# Reshaping a minibinder for a LytTR family transcriptional regulator

The target is a LytTR family transcriptional regulator from Spirosoma.

Target sequence: MTFFFEQATVISTELLDCLPIRLYARNDSRQLCSPADIVCLEAEKNYCWVCLKDGQRLLTTKTLKHHHSQLPANWFVRLHRNCVVNRQFIEKIELADGSYRVDVTTGESFPVSRRRWREIRRQLLGNQAIKSRSIMASFR

Starting binder: QSLAAKFREILRELFAHGMLSFNYMRQLYRYWRAKAKSREERREIRRIYREGRREMRRYYREQRRAAQ

A model of the two together, with the target as the first chain:
Amino acid sequence: MTFFFEQATVISTELLDCLPIRLYARNDSRQLCSPADIVCLEAEKNYCWVCLKDGQRLLTTKTLKHHHSQLPANWFVRLHRNCVVNRQFIEKIELADGSYRVDVTTGESFPVSRRRWREIRRQLLGNQAIKSRSIMASFR
Amino acid sequence: QSLAAKFREILRELFAHGMLSFNYMRQLYRYWRAKAKSREERREIRRIYREGRREMRRYYREQRRAAQ
Repeated sequence: MTFFFEQATVISTELLDCLPIRLYARNDSRQLCSPADIVCLEAEKNYCWVCLKDGQRLLTTKTLKHHHSQLPANWFVRLHRNCVVNRQFIEKIELADGSYRVDVTTGESFPVSRRRWREIRRQLLGNQAIKSRSIMASFR
Repeated sequence: QSLAAKFREILRELFAHGMLSFNYMRQLYRYWRAKAKSREERREIRRIYREGRREMRRYYREQRRAAQ
């Protein structure tokens, strides 16, 4: 079964640009990045690759968990222990040979953990119309 | 639009989209507070942040009760 990922939720680029993150890249440890430019995070041993939309792949001195925690919830989706993907770049989701795969606009394809699929589906397909009654009132 | 007003709008939109965690809100607060050019604006950003934390705690508490 193949899911075509429809972008039912559109967010402003400004919402992803509101907090630059520090990459801790080995060649420039103070380099900052807009989350809007991150396609994926890939763990490799004790390091994490940050893959940018312009094609750069930067090896960093922080873990996947560290970088993921610096990013907006539910938009950077953990597909398996070694991969986090930016929802903005997901093109389609396919079921093949009993497992799901996520294809991104850069041409890459990532497997999805079977254990994580139910949560990932909820993150990608659920429309959370938050009744943020209290927070909305406070932020007036 | 003032810096504090923009901070409030960003928190509201992130929350509405399910993108706001307590950790992320804290990081946003620190970054946006550092951008403020006056003590008055920093105080307002802090107030927005504190109110946001209280309201998020209330929201998640209610979600737990509703799930019982």

Every structure and binding verdict here comes from computation rather than experiment.

## 1. R8E+A16E+Q27R

Is the starting binder predicted to bind better after R8E+A16E+Q27R, or not?

Prediction: Better, yes. Binder Q27 touches target Q70 and hydrogen-bonds to the S69 backbone. The longer arginine reaches target L19 and bonds to both the side chain and backbone of Q70. That may outweigh the loss of binder R8's contacts with target F139 and R140, and of binder N23's bond to target S69. Neither new glutamate makes steady contact, though either could contribute. This mutant becomes the parent sequence, on which further replacements are made.

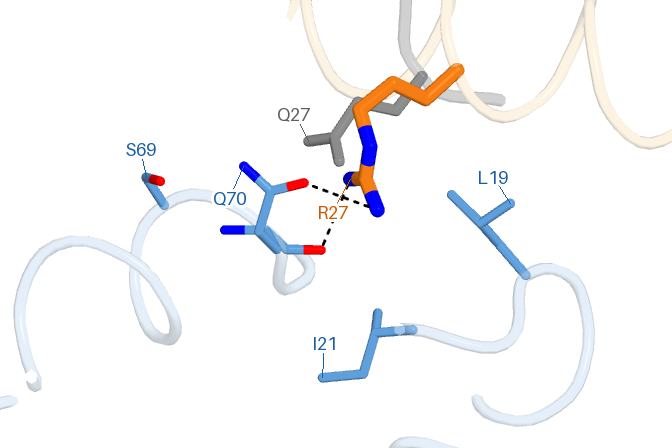
Q27R, with the old side chain in gray, the new one in orange, and target L19, S69 and Q70 in blue. Dashes in these pictures mark polar contacts in a single prediction; only those that persist from model to model count as bonds in the text.

## 2. M19K+R27M+W32S

Which label would you choose for M19K+R27M+W32S: beneficial, detrimental or neutral?

Prediction: Strongly detrimental, with no reliable placement on the target. In the parent sequence, loop residue M19 nestles against target I11, P72 and W75, a nonpolar patch that probably suits a charged lysine poorly. The other replacements remove the groups through which binder R27 and W32 hydrogen-bond to target Q70 and C18.

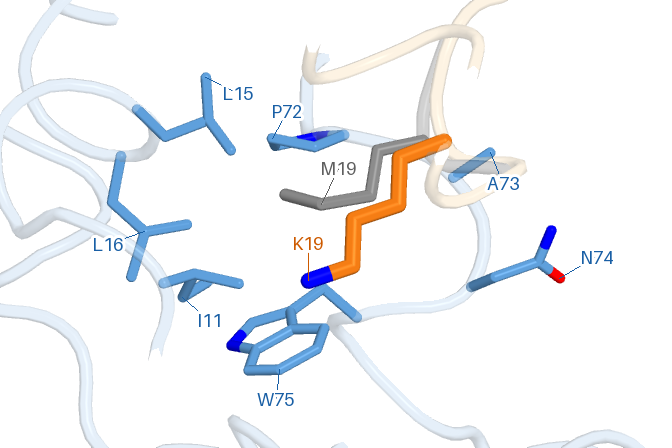
M19K overlaid on the parent's pose, near target I11, P72 and W75.

## 3. L14F+N23L+R27Q

I need a binder at least as good as the parent sequence. Is L14F+N23L+R27Q expected to clear that bar?

Prediction: No, it falls far short, and its position is uncertain. Returning binder position 27 to glutamine plausibly gives up arginine's bonds to target Q70. But binder L14, beside target L15, also grows bulkier, and binder N23, which only grazes target S69, turns nonpolar, so the reversal is not tested alone.

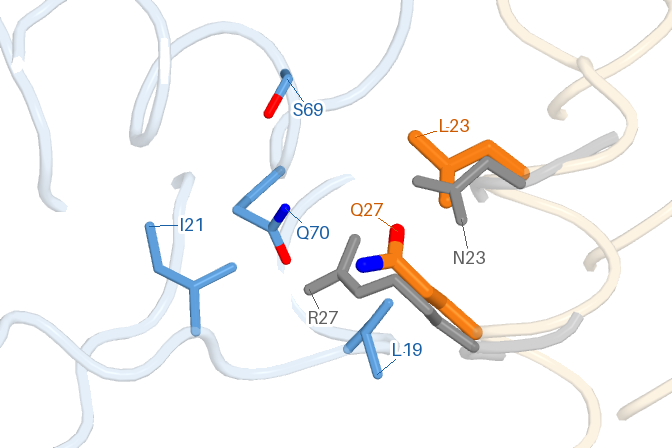
R27Q and N23L overlaid on the parent's pose, beside target L19, S69 and Q70.

## 4. E13F+L14F+R27M

Does modelled binding improve after E13F+L14F+R27M, or not?

Prediction: It does not; it is far worse. Both original helix 1 residues touch target L15, and the rings reach further, binder F13 to target I11 and binder F14 to target C18 and P72. However, binder M27 lies against target L19 and Q70 without hydrogen bonds, and binder H17 loses target I11. Extra nonpolar contact does not guarantee a better design.

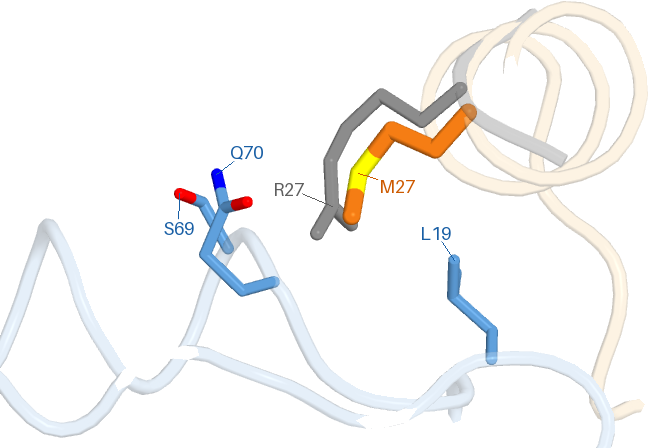
R27M with target L19, S69 and Q70, the parent superimposed on the new pose.

## 5. E13I+M19I+Y24I

Beneficial, detrimental or neutral: which fits E13I+M19I+Y24I?

Prediction: Detrimental, by a wide margin. No dependable complex emerges. In the parent sequence, M19 and Y24 both meet target P72, and the tyrosine also covers target L19 and L71. Short, branched isoleucine may reproduce neither methionine's reach nor the ring's broad face. The effect of E13I, beside target L15, cannot be separated out.

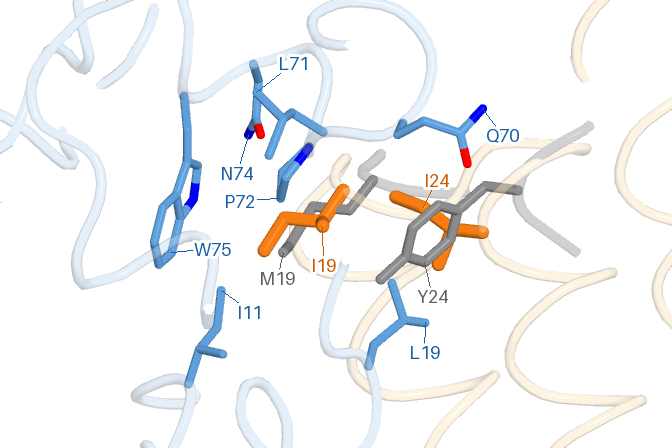
M19I and Y24I among target I11, L19, L71, P72 and W75.

## 6. M19L+L28A+Y31Q

Should we expect M19L+L28A+Y31Q at least to match the parent sequence?

Prediction: No, it is much worse and cannot be placed with confidence. Binder L28 and Y31, on helix 2, normally cover target C18, L19 and P20. Alanine and glutamine offer less nonpolar surface, which probably leaves that stretch poorly covered, while leucine changes the shape of the binder's loop contact.

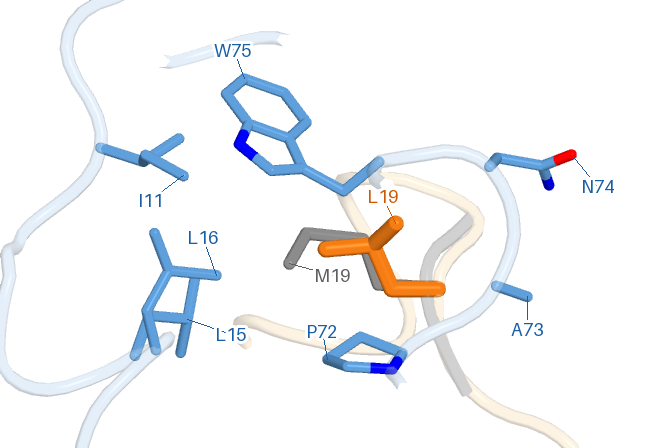
M19L set onto the parent's pose, with target I11, P72, A73 and W75.

## 7. R27K+L28F+Y31R

Is predicted binding better after R27K+L28F+Y31R, or not?

Prediction: No, far worse, with no trustworthy arrangement of the partners. All three original binder residues touch target L19. Lysine keeps arginine's charge but has fewer ways to donate hydrogen bonds, phenylalanine adds bulk, and the new arginine brings charge toward a nonpolar surface. Any of these could spoil the fit.

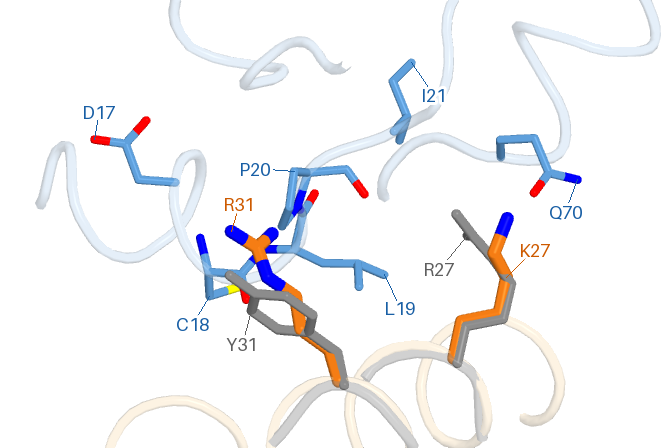
R27K and Y31R on the parent's pose, beside target L19, P20 and Q70.

## 8. L14G+R27I+Y31G

How would you label L14G+R27I+Y31G: beneficial, detrimental or neutral?

Prediction: Severely detrimental, and the bound geometry is unresolved. The glycines remove binder side chains that rest on target L15, L19 and P20. Glycine also tends to loosen helices, so the fold may suffer, and isoleucine's side chain cannot hydrogen-bond to target Q70.

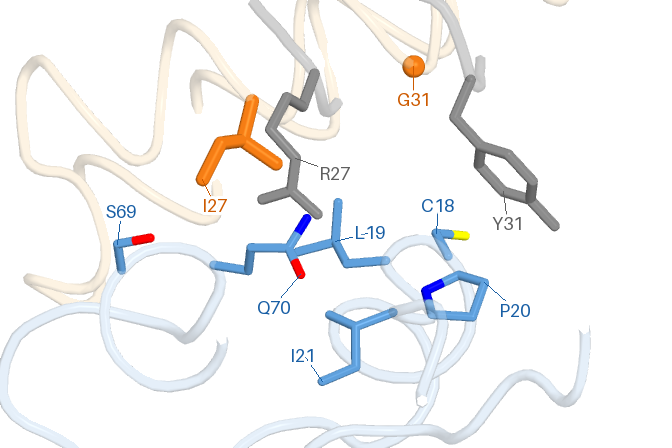
R27I and Y31G with target L19, P20 and Q70.

## 9. I10E+R27S+Y31F

The bar is still the parent sequence. Is I10E+R27S+Y31F predicted to clear it?

Prediction: No, it misses badly and finds no convincing position. Binder I10 lies against target C18, where burying a glutamate could be costly. Serine is probably too short to replace arginine at target Q70. With those changes present, we cannot tell whether the hydroxyl of binder Y31 matters.

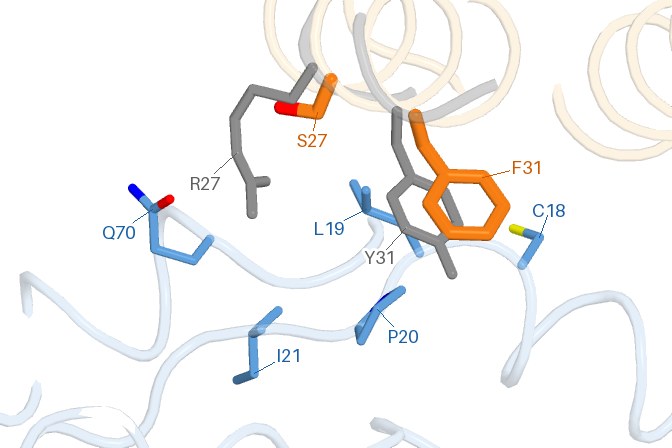
R27S and Y31F overlaid on the parent's pose, near target C18, L19, P20 and Q70.

## 10. K6N+E13L+R27Y

Does computed binding get better with K6N+E13L+R27Y, or not?

Prediction: No, it gets worse. Binder K6 forms a salt bridge with target E14, whereas neutral asparagine makes no lasting contact. Binder Y27 touches target I21 and Q70 without arginine's hydrogen bonds, while binder L13 keeps the contact with target L15. Packing around target C18 and L19 also shifts, but the lost polar interactions are a plausible cause.

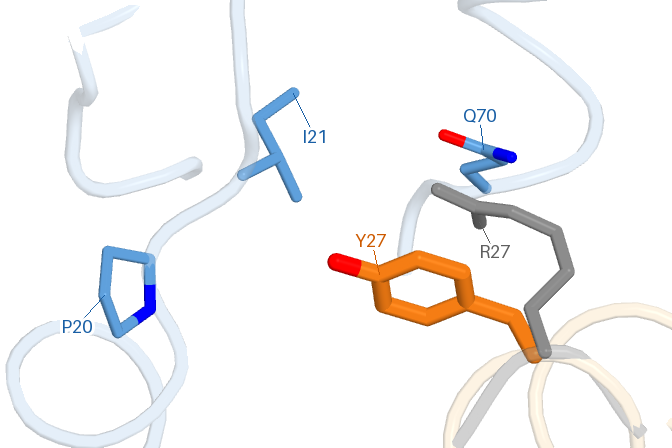
R27Y with target P20, I21 and Q70, the parent superimposed on the new pose.

## 11. E8K+H17F+G52F

Choose a label for E8K+H17F+G52F: is it beneficial, detrimental or neutral?

Prediction: Beneficial. Binder H17 touches only target I11, while phenylalanine spans T9, I11 and L15. On helix 3, binder G52 has no steady contact, but its replacement reaches target I135 and F139. Binder K8 and E51 now meet target F139 too. The rings seem to extend nonpolar coverage while sparing the existing hydrogen bonds, although no replacement can be credited alone. This mutant becomes the parent sequence.

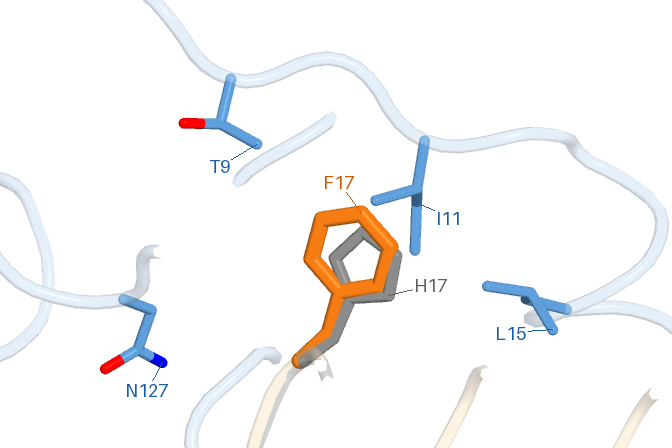
H17F with target T9, I11 and L15, the earlier binder superimposed on the new pose.

## 12. F15E+R27T+F52W

I want to lose no ground against the new parent sequence. Is F15E+R27T+F52W expected to manage that?

Prediction: No, it loses a great deal, and its placement is unreliable. Binder F15 and F52 both lean on target I135. Glutamate would put charge against that hydrocarbon side chain, and tryptophan may crowd it. Threonine meanwhile lacks arginine's reach toward target Q70.

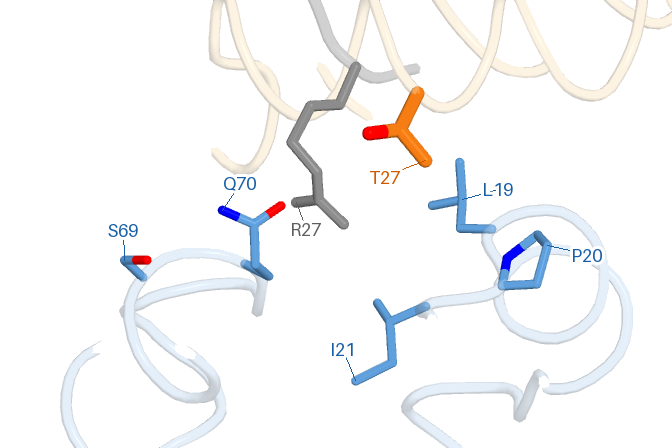
R27T near target L19, S69 and Q70.

## 13. K8H+Y24F+Y31H

Is binding predicted to be better after K8H+Y24F+Y31H, or not?

Prediction: No, it is much worse, with no well-defined complex. Binder Y24, against target L19, Q70, L71 and P72, loses only its hydroxyl. The histidines alter the contacts of binder K8 with target F139 and binder Y31 with target L19 and P20. These contacts do not readily explain so large a drop.

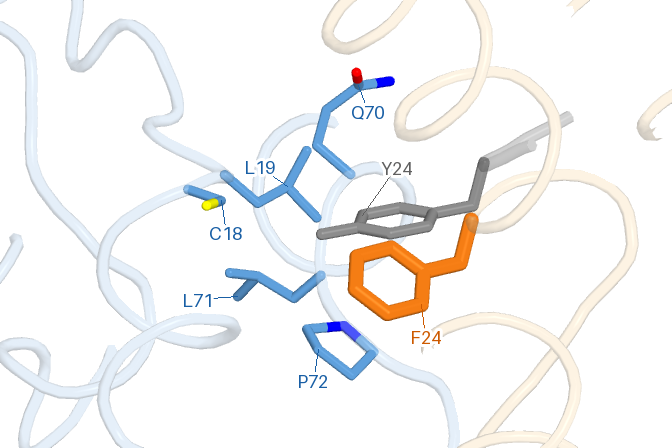
Y24F among target L19, Q70, L71 and P72.

## 14. R12K+F15N+M19L

Would you call R12K+F15N+M19L beneficial, detrimental or neutral?

Prediction: Highly detrimental; where it would sit is unclear. Binder F15 gives way to a small polar residue, probably uncovering target I135. The other replacements look conservative, but they reshape side chains that meet target M136 and the I11, P72 and W75 patch, so neither can be assumed harmless.

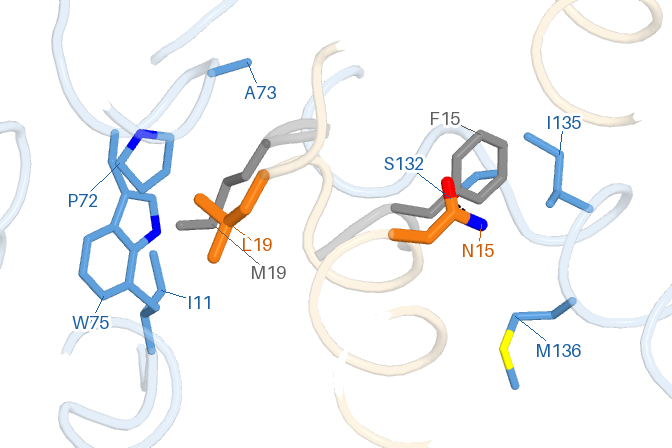
M19L and F15N with target I11, P72, W75 and I135.

## 15. F15M+F17I+L28V

Is F15M+F17I+L28V predicted to be at least as good as the parent sequence?

Prediction: No, it is far behind and has no settled position. All three binder positions stay hydrophobic but become smaller. The original side chains meet different target patches, around I135, I11 and L19 respectively. The result suggests that size and shape matter as well as nonpolar character.

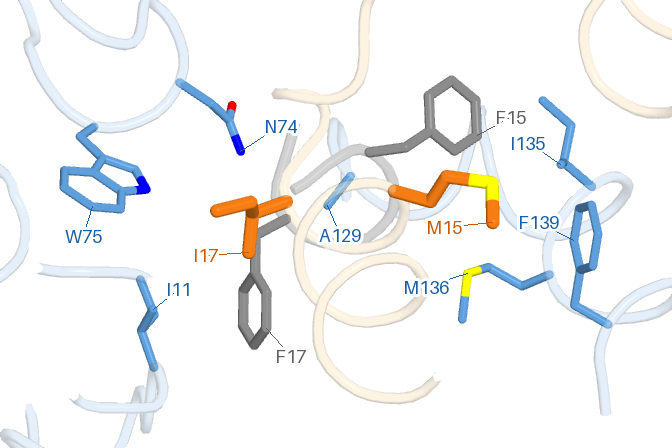
F17I and F15M near target I11, W75, I135 and F139.

## 16. R12Y+L28D+Y31L

Do you expect better binding from R12Y+L28D+Y31L, or not?

Prediction: Not better, but far worse, with no credible bound arrangement. Aspartate puts a charge where binder L28 meets target C18 and L19, a likely penalty. The binder also loses its ring over target P20 and gains one where its R12 touches target M136, so the cause may be shared.

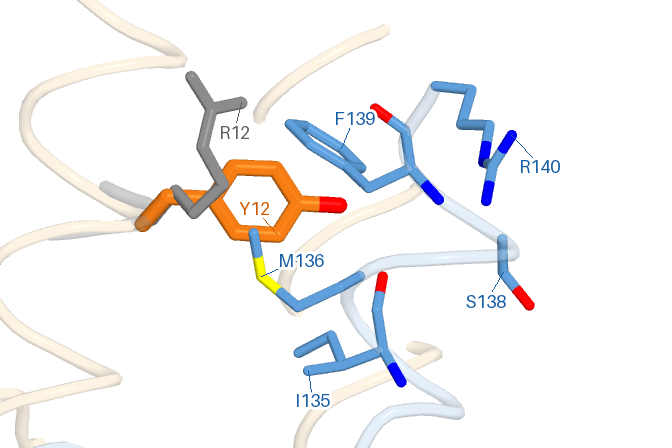
R12Y set onto the parent's pose, beside target I135, M136 and F139.

## 17. E13I+F15Y+Y31I

Which label belongs on E13I+F15Y+Y31I: beneficial, detrimental or neutral?

Prediction: Detrimental, and heavily so. The complex is too uncertain to show new contacts. Isoleucine is less suited to a helix than the glutamate beside target L15, and lacks tyrosine's flat face for target L19 and P20. The hydroxyl added at binder position 15 may also sit poorly near target I135.

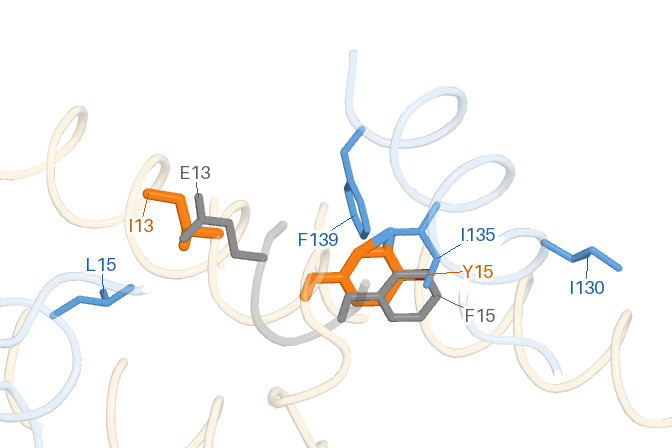
F15Y and E13I with target L15, I130, I135 and F139.

## 18. F17G+M19A+E55D

Suppose I need to equal the parent sequence or beat it. Would F17G+M19A+E55D do?

Prediction: No, it falls far short. Binder G17 loses target T9, I11 and L15, merely brushing W75 and N127. Binder A19 keeps the backbone bond to target A73 and contact with W75, but loses I11 and P72. Binder position 55 trades target I135 for a hydrogen bond to S138, which apparently cannot repay the lost packing.

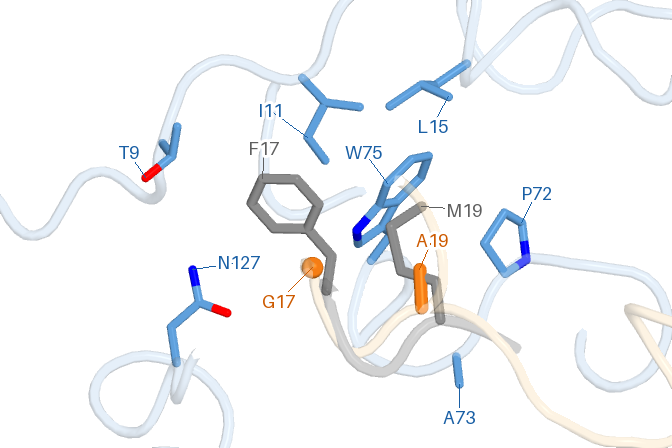
M19A and F17G among target T9, I11, L15, P72 and W75.

## 19. K8V+W32L+E55S

Is modelled binding better after K8V+W32L+E55S, or not?

Prediction: No, it is much worse, and no reliable placement results. Leucine cannot supply the ring NH with which binder W32 can bond to the target's C18 backbone. Shortening binder K8 and E55 probably also withdraws contact from target F139 and I135.

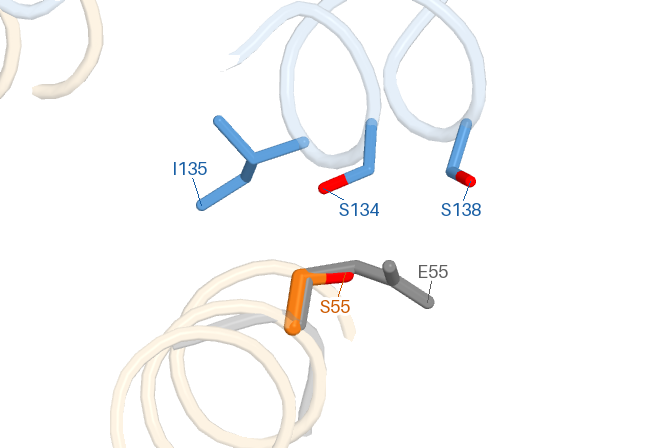
E55S overlaid on the parent's pose, with target S134, I135 and S138.

## The resulting design

Mutant 11 is the best overall, with a confidently modelled interface and far better predicted binding than the start. It carries R8K+A16E+H17F+Q27R+G52F relative to the starting binder. In this complex, binder E16 also touches target M136 and forms a backbone hydrogen bond with target I130.

Final binder: QSLAAKFKEILRELFEFGMLSFNYMRRLYRYWRAKAKSREERREIRRIYREFRREMRRYYREQRRAAQ

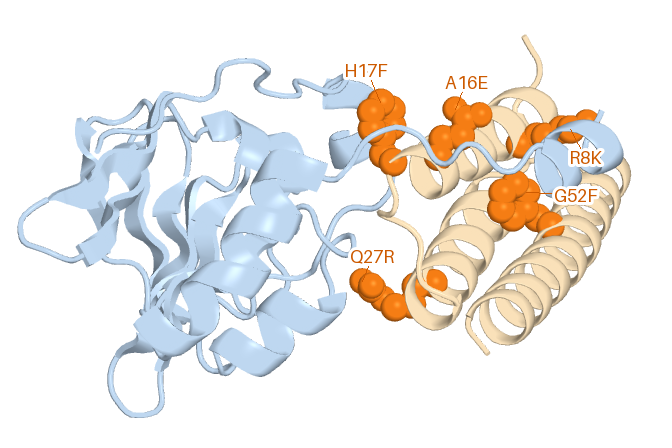
The final complex, with the target in pale blue, the binder in pale orange and side chains that differ from the start as orange spheres.

## What does this target want from a binder?

The predictions favor broad nonpolar coverage with well-placed polar anchors. Because the replacements come in groups, each preference is an inference.

At the end of helix 1 and in the loop, they favor an aromatic F17 and a long, flexible M19 over target I11, L15, P72 and W75. On helix 2, they favor large side chains, Y24, L28 and Y31, around target L19, with binder R27 hydrogen-bonding to target Q70 and binder W32 to the target's C18 backbone. Target I135 and F139 appear suited to the rings of binder F15 and F52, and target E14 to the positive charge of binder K6.

The predictions argue against placing charge on the nonpolar patches, shrinking the side chains that cover them, or trading binder R27's hydrogen bonds for more hydrophobic surface. They favor keeping this core intact and adding contact where the binder has little.